Researcher: The target is FabZ, the 3-hydroxyacyl-[acyl-carrier-protein] dehydratase of Psychromonas ingrahamii.

Target sequence: MTNELNSLDIKEIMDLLPHRYPFLLVDRVLDYVPGKRLHGIKNISFNEPQFTGHFPDTPIYPGVMILESLAQATGVLAFATYGKPAVNELYFLASMDKVRFRRPVIPGDVLDLEVIYLKDRRGMGKFECVAKVDGQVACEAMIMCARREI

Starting minibinder: GKRPVFFMSAMKQQALDIIGIDVDYPDPDIRLRLTFTDNKYNFDDGSVDIKAILDVWQDGVHRKFRLHWKDDVATVEEIPN

This is the structural model for those sequences.
Amino acid sequence: MTNELNSLDIKEIMDLLPHRYPFLLVDRVLDYVPGKRLHGIKNISFNEPQFTGHFPDTPIYPGVMILESLAQATGVLAFATYGKPAVNELYFLASMDKVRFRRPVIPGDVLDLEVIYLKDRRGMGKFECVAKVDGQVACEAMIMCARREI
Amino acid sequence: GKRPVFFMSAMKQQALDIIGIDVDYPDPDIRLRLTFTDNKYNFDDGSVDIKAILDVWQDGVHRKFRLHWKDDVATVEEIPN
């Protein structure tokens, strides 16, 4: 066996996340290590719907969508590791902390989504998250998610 | 019934616009914390009723806001630290 990456294509991501166009913001997982880390990407294309109003002559990818892409990447790592939420379970975002936006993102960029799972014994998943373009940080956050029976 | 994973991008943008924080042309001295305090989903019509606390640190000043998203509308109230 050669060095095989744990990659996920869009169909496999769609099997894990309920999000769909235009709100599914992880295009591909390049590699993940179960229970530890994930590296994915989101391609930023000019024909995405948010650019009709953001901004008409100066397209800038909304900073909040970078943050959403990171949050979805934490979900992919969690579900690929521990399985999707059962029908009677809710997976939800509890907090985003230490959030900083370092540089703008524009059409033609590729967001590198890097998430590291930090174990939390209070029943919540804690993730260290960084989004990069061309190796430079665009956004960073500490994201906490929880899985609850309903 | 399929349960939605939480979507906040447009609602976060409305709140940031109201308080005047620009995360599209970022200021590296701005730091945020968003803590969700109530997440309600109406499964009959897909509507949402979500409450959160937003903390903003900018240029050494800490401001705190109560956020309430009801469907597509964000309301923002600055509150004491």

Modeller: All structures and outcomes here are computed predictions rather than measurements, and real binding may differ.

Researcher: Is the variant with K2Q and F7K a stronger binder than the start?

Modeller: No, it is predicted to bind about as well, so the start remains the current lead. In the binder's opening loop, Gln2 hydrogen-bonds to the backbone of target Arg20, where Lys2 has no lasting partner. Lys7, however, loses the contact Phe7 makes with target His19. Gain and loss may cancel.

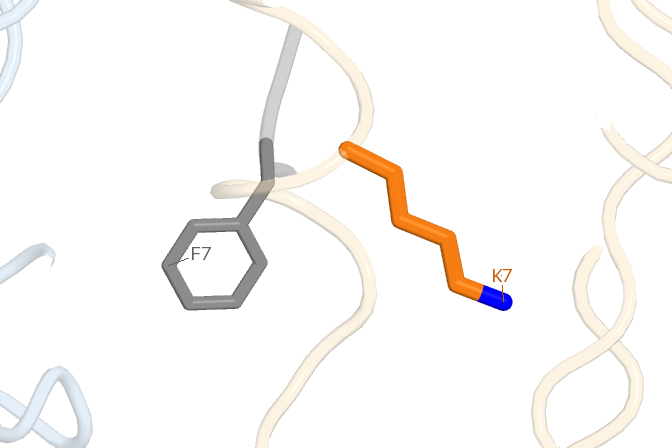
F7K, with the old binder overlaid on the new pose, the old side chain gray and the new orange; target residues, otherwise blue, are too distant to appear. Dashes in these pictures mark polar contacts in a single prediction; the text follows the consensus of the predictions, so the two can differ.

Researcher: Does K2A enhance binding to the target?

Modeller: No, predicted binding is essentially unaltered, and the lead stays. Ala2 only grazes target Val87, and removing an unpartnered lysine probably costs little.

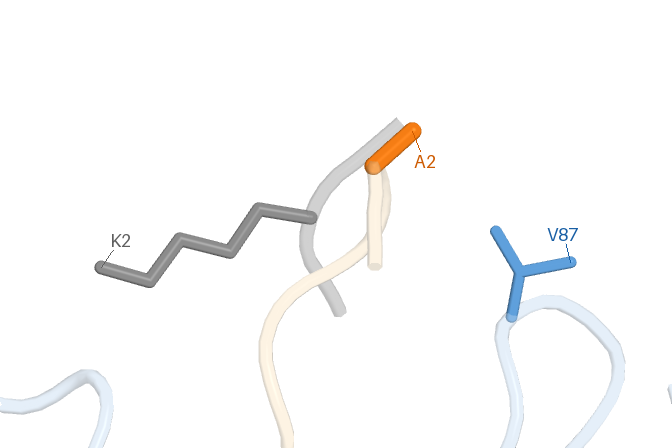
K2A near target Val87, with the old binder overlaid on the new pose.

Researcher: Is the variant with S9V and P26W a poorer binder than the current lead?

Modeller: Yes, it is modelled as poorer. Ser9, in the binder's first helix, rests against target Val64 and Glu68, whereas Val9 only brushes Glu68. Binder Trp26 meets the same target stretch as the loop proline it replaces, Phe101 through Pro104. Looser helix contact or the loss of proline's rigidity could be responsible.

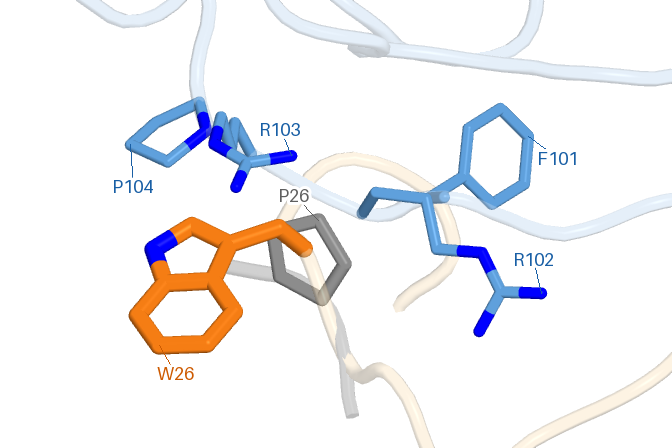
P26W beside target Phe101, Arg102, Arg103 and Pro104.

Researcher: Do D24N and P26L undermine what the current lead does well?

Modeller: Yes, they undermine predicted binding. In the binder's loop, Asp24 hydrogen-bonds to target His54 and the Gly63 backbone. Neutral Asn24 instead touches target Ile60 and bonds to the Tyr61 backbone, while Leu26 loses proline's hold on the target. Either loss could matter.

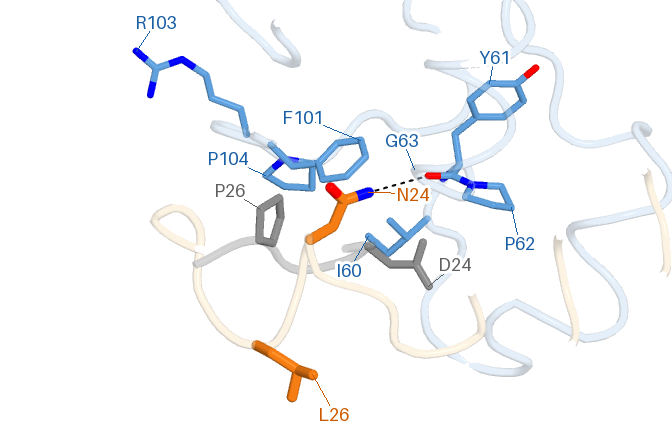
D24N and P26L, with target residues including Ile60, Tyr61, Gly63 and Pro104.

Researcher: Is the variant with D24Y and N39I a stronger binder?

Modeller: No, it is predicted to be far weaker. Its placement is too uncertain to read new contacts. Asn39, on the binder's first strand, only skims target Phe92 and Leu93, so swapping the small, hydrogen-bonded Asp24 for a bulky ring is the likelier cause, though that is an inference.

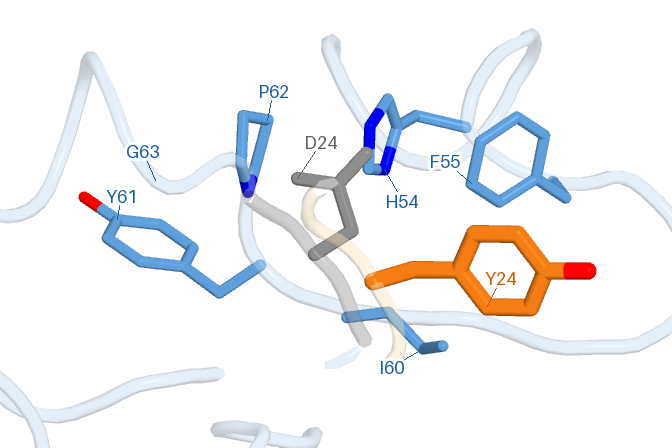
D24Y among target His54, Phe55 and Ile60 through Gly63.

Researcher: Do R31E and F36I enhance binding?

Modeller: Yes, they enhance predicted binding, and this variant becomes the current lead. Both sit on the binder strand that pairs with a target strand. Arg31 holds a positive charge near target Arg100; Glu31 turns that repulsion into a salt bridge, despite lying near the target's negative Asp97. Ile36 keeps phenylalanine's contacts with target Leu93 and Ala94, including the backbone bond to Ala94. The charge reversal is a plausible explanation, but this pair does not isolate it.

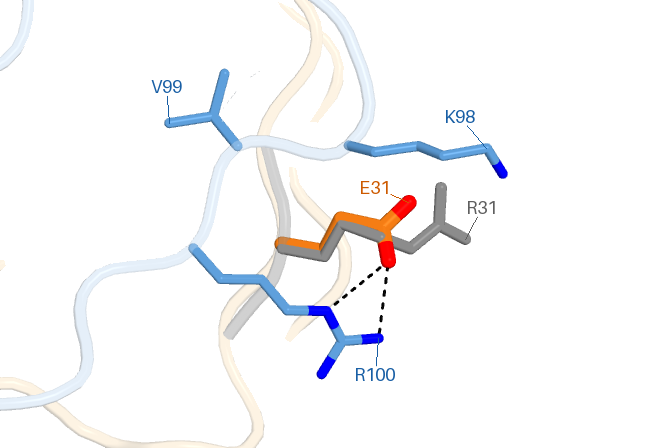
R31E beside target Lys98, Val99 and Arg100.

Researcher: Is the variant with F7N and I36F a poorer binder than this lead?

Modeller: No, it is computed to be about equivalent, so the lead stays. Binder Phe7 skims target Tyr91 and Leu93, while Asn7 meets target Phe23. Binder Phe36 retains the Leu93 contact and the backbone bond to target Ala94. The binder also shifts position, which blurs the individual effects.

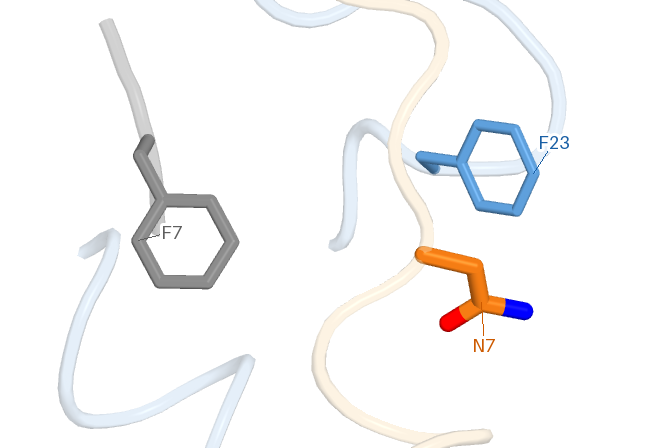
F7N near target Phe23, with the old binder overlaid on the new pose.

Researcher: Do L16W and P26Y undermine the current lead?

Modeller: Yes, they are expected to weaken it. On the binder's helix, the larger Trp16 leans on target Val64, which Leu16 hardly reaches. But Tyr26 loses proline's contact with target Phe101, and binder Val23 leaves target Gly63. A disturbed loop may outweigh the added hydrophobic contact.

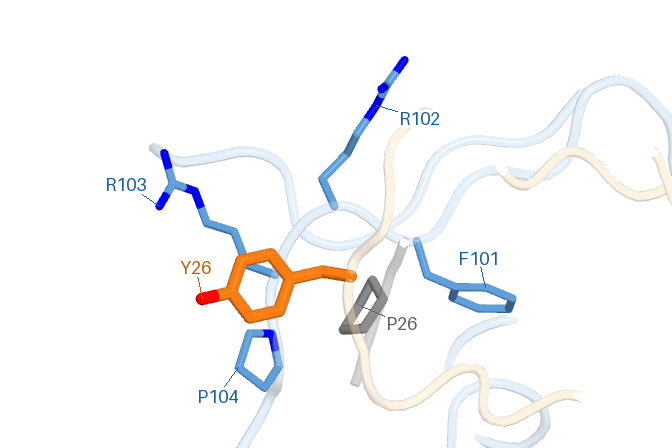
P26Y beside target Phe101 through Pro104.

Researcher: Is the variant with S9Y and V23D a stronger binder?

Modeller: No, it is predicted to be weaker. Binder Tyr9 reaches target Met65, where Ser9 in this lead only grazes Glu68. Binder Asp23 keeps valine's contacts with target Gly63 and Phe101 and adds hydrogen bonds to the Gly63 and Val64 backbone, but binder Asp24 loses its own bond to Gly63. The adjacent carboxylates may compete for one site.

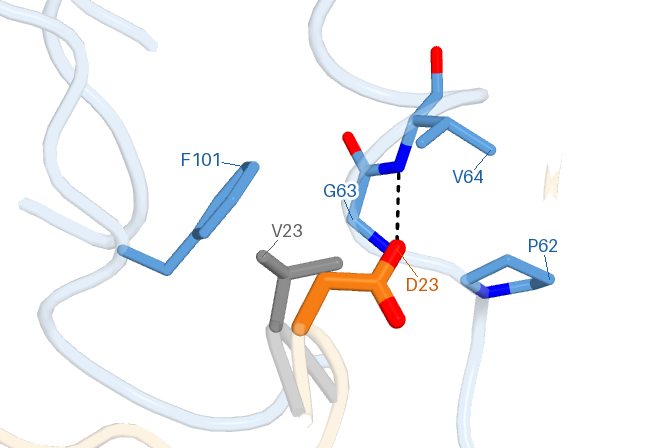
V23D among target Pro62, Gly63, Val64 and Phe101.

Researcher: Do S9A and I30L enhance binding?

Modeller: Yes, modelled binding improves, and both join the current lead. Binder Ala9 settles against target Glu68 more fully than serine does, and alanine generally favors a helix. On the binder's strand, Leu30 is as marginal to target Val99 and Arg100 as Ile30. The contacts point toward Ala9, but either substitution could contribute.

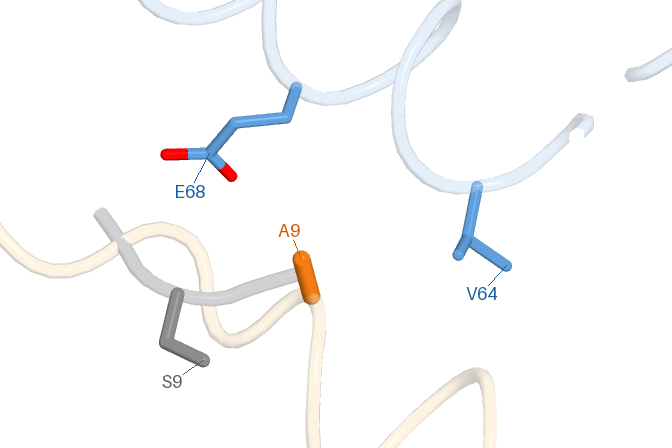
S9A near target Val64 and Glu68, with the old binder overlaid on the new pose.

Researcher: Is the variant with V5F and V23Q a poorer binder?

Modeller: Yes, the prediction is poorer. Val5, in the binder's opening loop, touches target His19 and bonds to it through its backbone; Phe5 merely brushes target Pro18. Binder Gln23 still meets target Gly63 and Phe101, but a polar amide may suit that aromatic neighbor less than valine does.

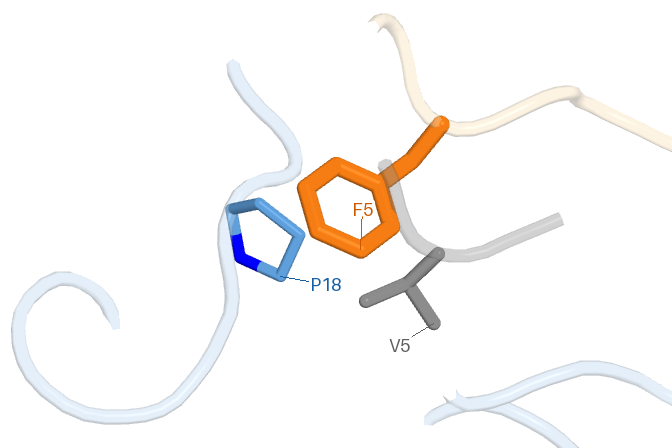
V5F near target Pro18, with the old binder overlaid on the new pose.

Researcher: Do K2F and Q13D undermine what the lead does well?

Modeller: Yes, predicted binding suffers. Binder Phe2 keeps the contact with target Pro18, adds Phe79 and Pro85, and removes a positive charge near Arg20. On the binder's helix, though, the shorter Asp13 largely gives up glutamine's contact with target Val64, and Lys12 parts from target Val64 and Met96. The helix contacts seem to matter more.

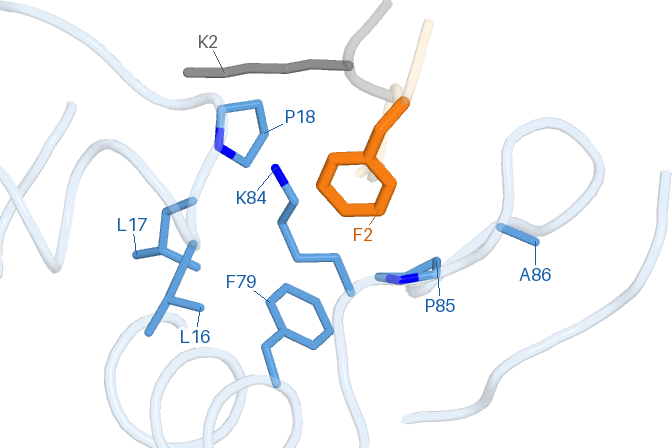
K2F among target residues including Pro18, Phe79 and Pro85.

Researcher: Is the P26Q variant a stronger binder?

Modeller: No, it is predicted to be far weaker. Gln26 touches target Arg102, Arg103 and Pro104 just as proline does in this lead, so local contacts do not explain it. Elsewhere, binder Val23 loses target Gly63, and binder Lys12 loses target Val64 and Met96. Proline's ring restricts the backbone and may hold the loop in a shape that also seats the helix.

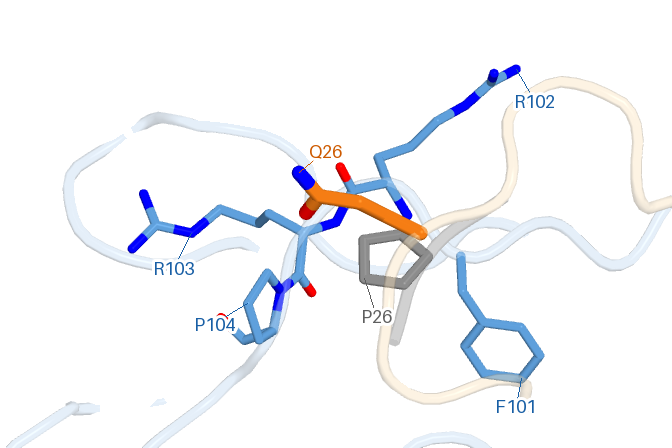
P26Q alongside target Phe101 through Pro104.

Researcher: Do P26V and L30A enhance binding?

Modeller: No, they sharply reduce predicted binding. Binder Val26 keeps target Arg102 and Arg103 but loses Pro104, while Ala30, like leucine, scarcely meets the target. Binder Val23 and Lys12 again lose contacts, which fits a shaping role for proline, although Ala30 may add to the cost.

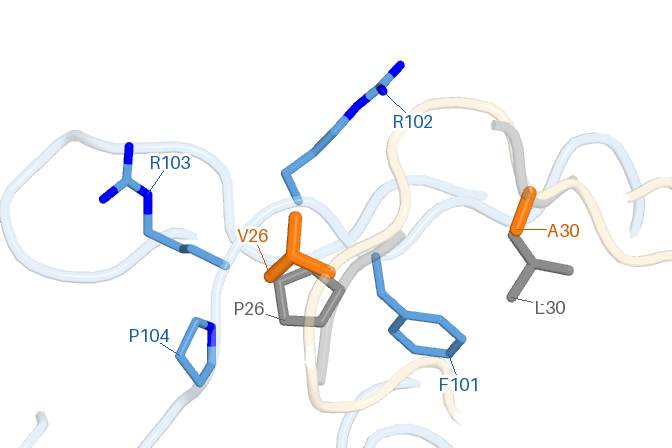
P26V and L30A, with target Phe101 through Pro104.

Researcher: Is the K12L variant a poorer binder than the current lead?

Modeller: No, it is predicted to be better and becomes the lead. Binder Lys12 lies against target Val64 and Met96, and its starting salt bridge to target Glu68 is already absent. Leu12 keeps the Val64 contact, while binder Met8, a helical turn away, gains target Leu67, Glu68 and Met96. Removing the charge probably helps the helix settle on this largely hydrophobic patch.

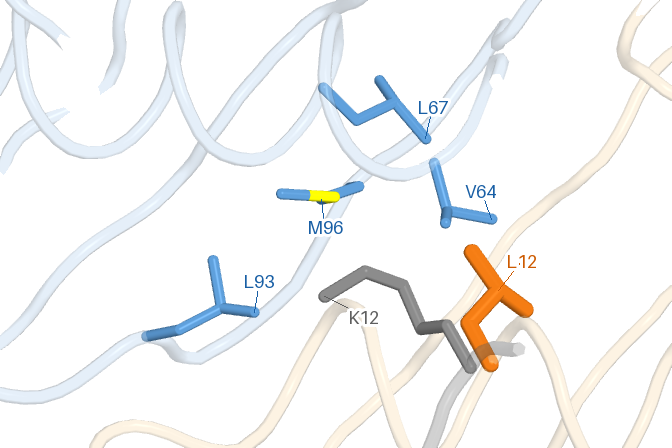
K12L among target Val64, Leu67, Leu93 and Met96.

Researcher: Does I36F alone undermine this lead?

Modeller: No, it keeps pace in the prediction, and Ile36 stays. Both residues touch target Leu93 and Ala94 and make the same backbone bond. Binder Asn39 loses its hydrogen bonds to target Arg148 without evident cost. This tolerance suggests that R31E drives the earlier gain.

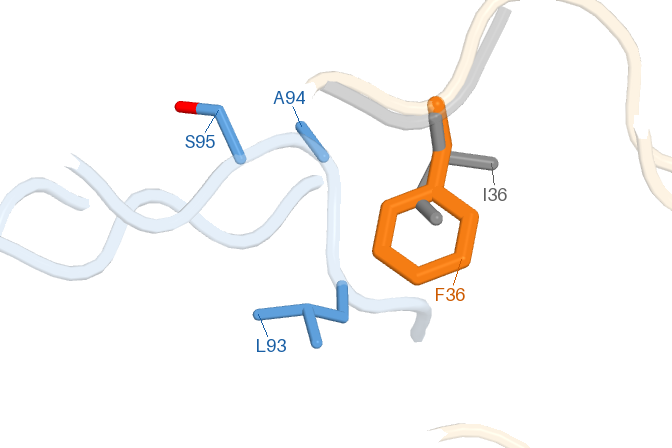
I36F beside target Leu93, Ala94 and Ser95.

Researcher: Is the variant with V23L and E31D a stronger binder?

Modeller: No, it is modelled as weaker. Binder Leu23 still meets target Gly63 and Phe101, and binder Asp31 keeps the salt bridge to target Arg100 while avoiding Asp97. The contacts do not explain the drop; side-chain size may matter at either position.

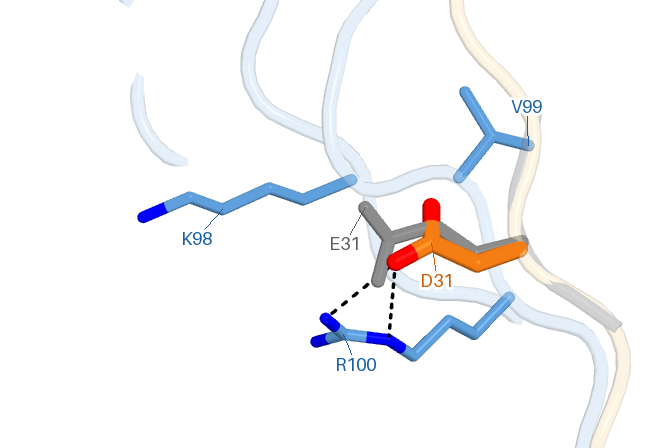
E31D beside target Lys98, Val99 and Arg100.

Researcher: Do F6Y and I36F enhance binding?

Modeller: No, expected binding is about unchanged, and neither is kept. In the binder's opening loop, Tyr6 rests on target His19, which Phe6 only grazes. Binder Phe36 again matches isoleucine's contacts, while Asn39 lets go of target Arg148.

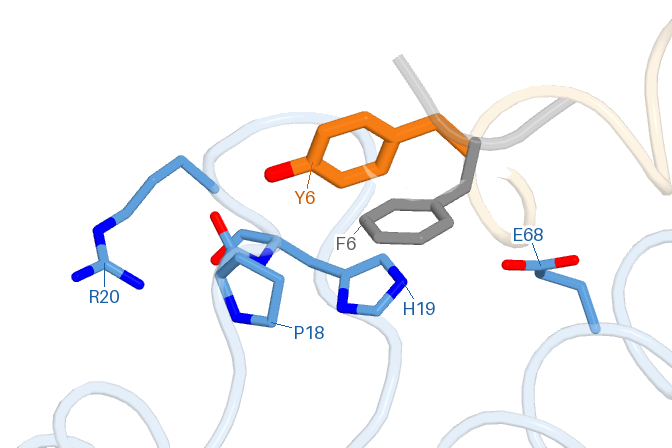
F6Y among target Pro18, His19, Arg20 and Glu68.

Researcher: Which design is best overall?

Modeller: The one carrying S9A, K12L, I30L, R31E and F36I. It is predicted to bind far better than the start, with a confidently modelled interface.

Final sequence: GKRPVFFMAAMLQQALDIIGIDVDYPDPDLELRLTITDNKYNFDDGSVDIKAILDVWQDGVHRKFRLHWKDDVATVEEIPN

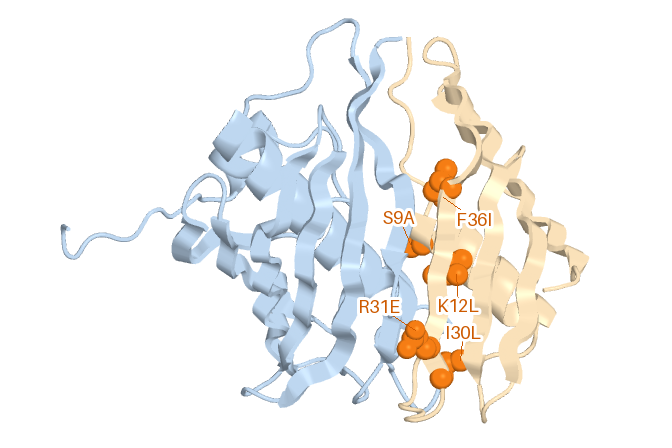
The final complex, with the target pale blue, the binder pale orange and side chains that differ from the start as orange spheres.

Researcher: What does this target want from a binder?

Modeller: The predictions favor a strand, a helix and a loop working together. On the strand, binder Leu32, Leu34 and Ile36 make backbone hydrogen bonds along target Ala94 to Val99. Glutamate at binder position 31 complements target Arg100, and position 36 accepts isoleucine or phenylalanine.

On the helix, they favor small Ala9 and hydrophobic Met8 and Leu12 over the patch around target Val64 and Met96, with binder Gln13 retained. In the loop, they favor compact Val23 against target Phe101, Asp24 bonding to target His54 and Gly63, and Pro26 beside target Arg102 to Pro104.

Above all, they argue against replacing Pro26: every variant that does so fares worse. They also disfavor replacing binder Val23 or Asp24, adding bulk at position 9 and placing positive charge at 31, though that evidence comes from paired substitutions. Extra contacts from the binder's opening loop bring no predicted gain in these variants.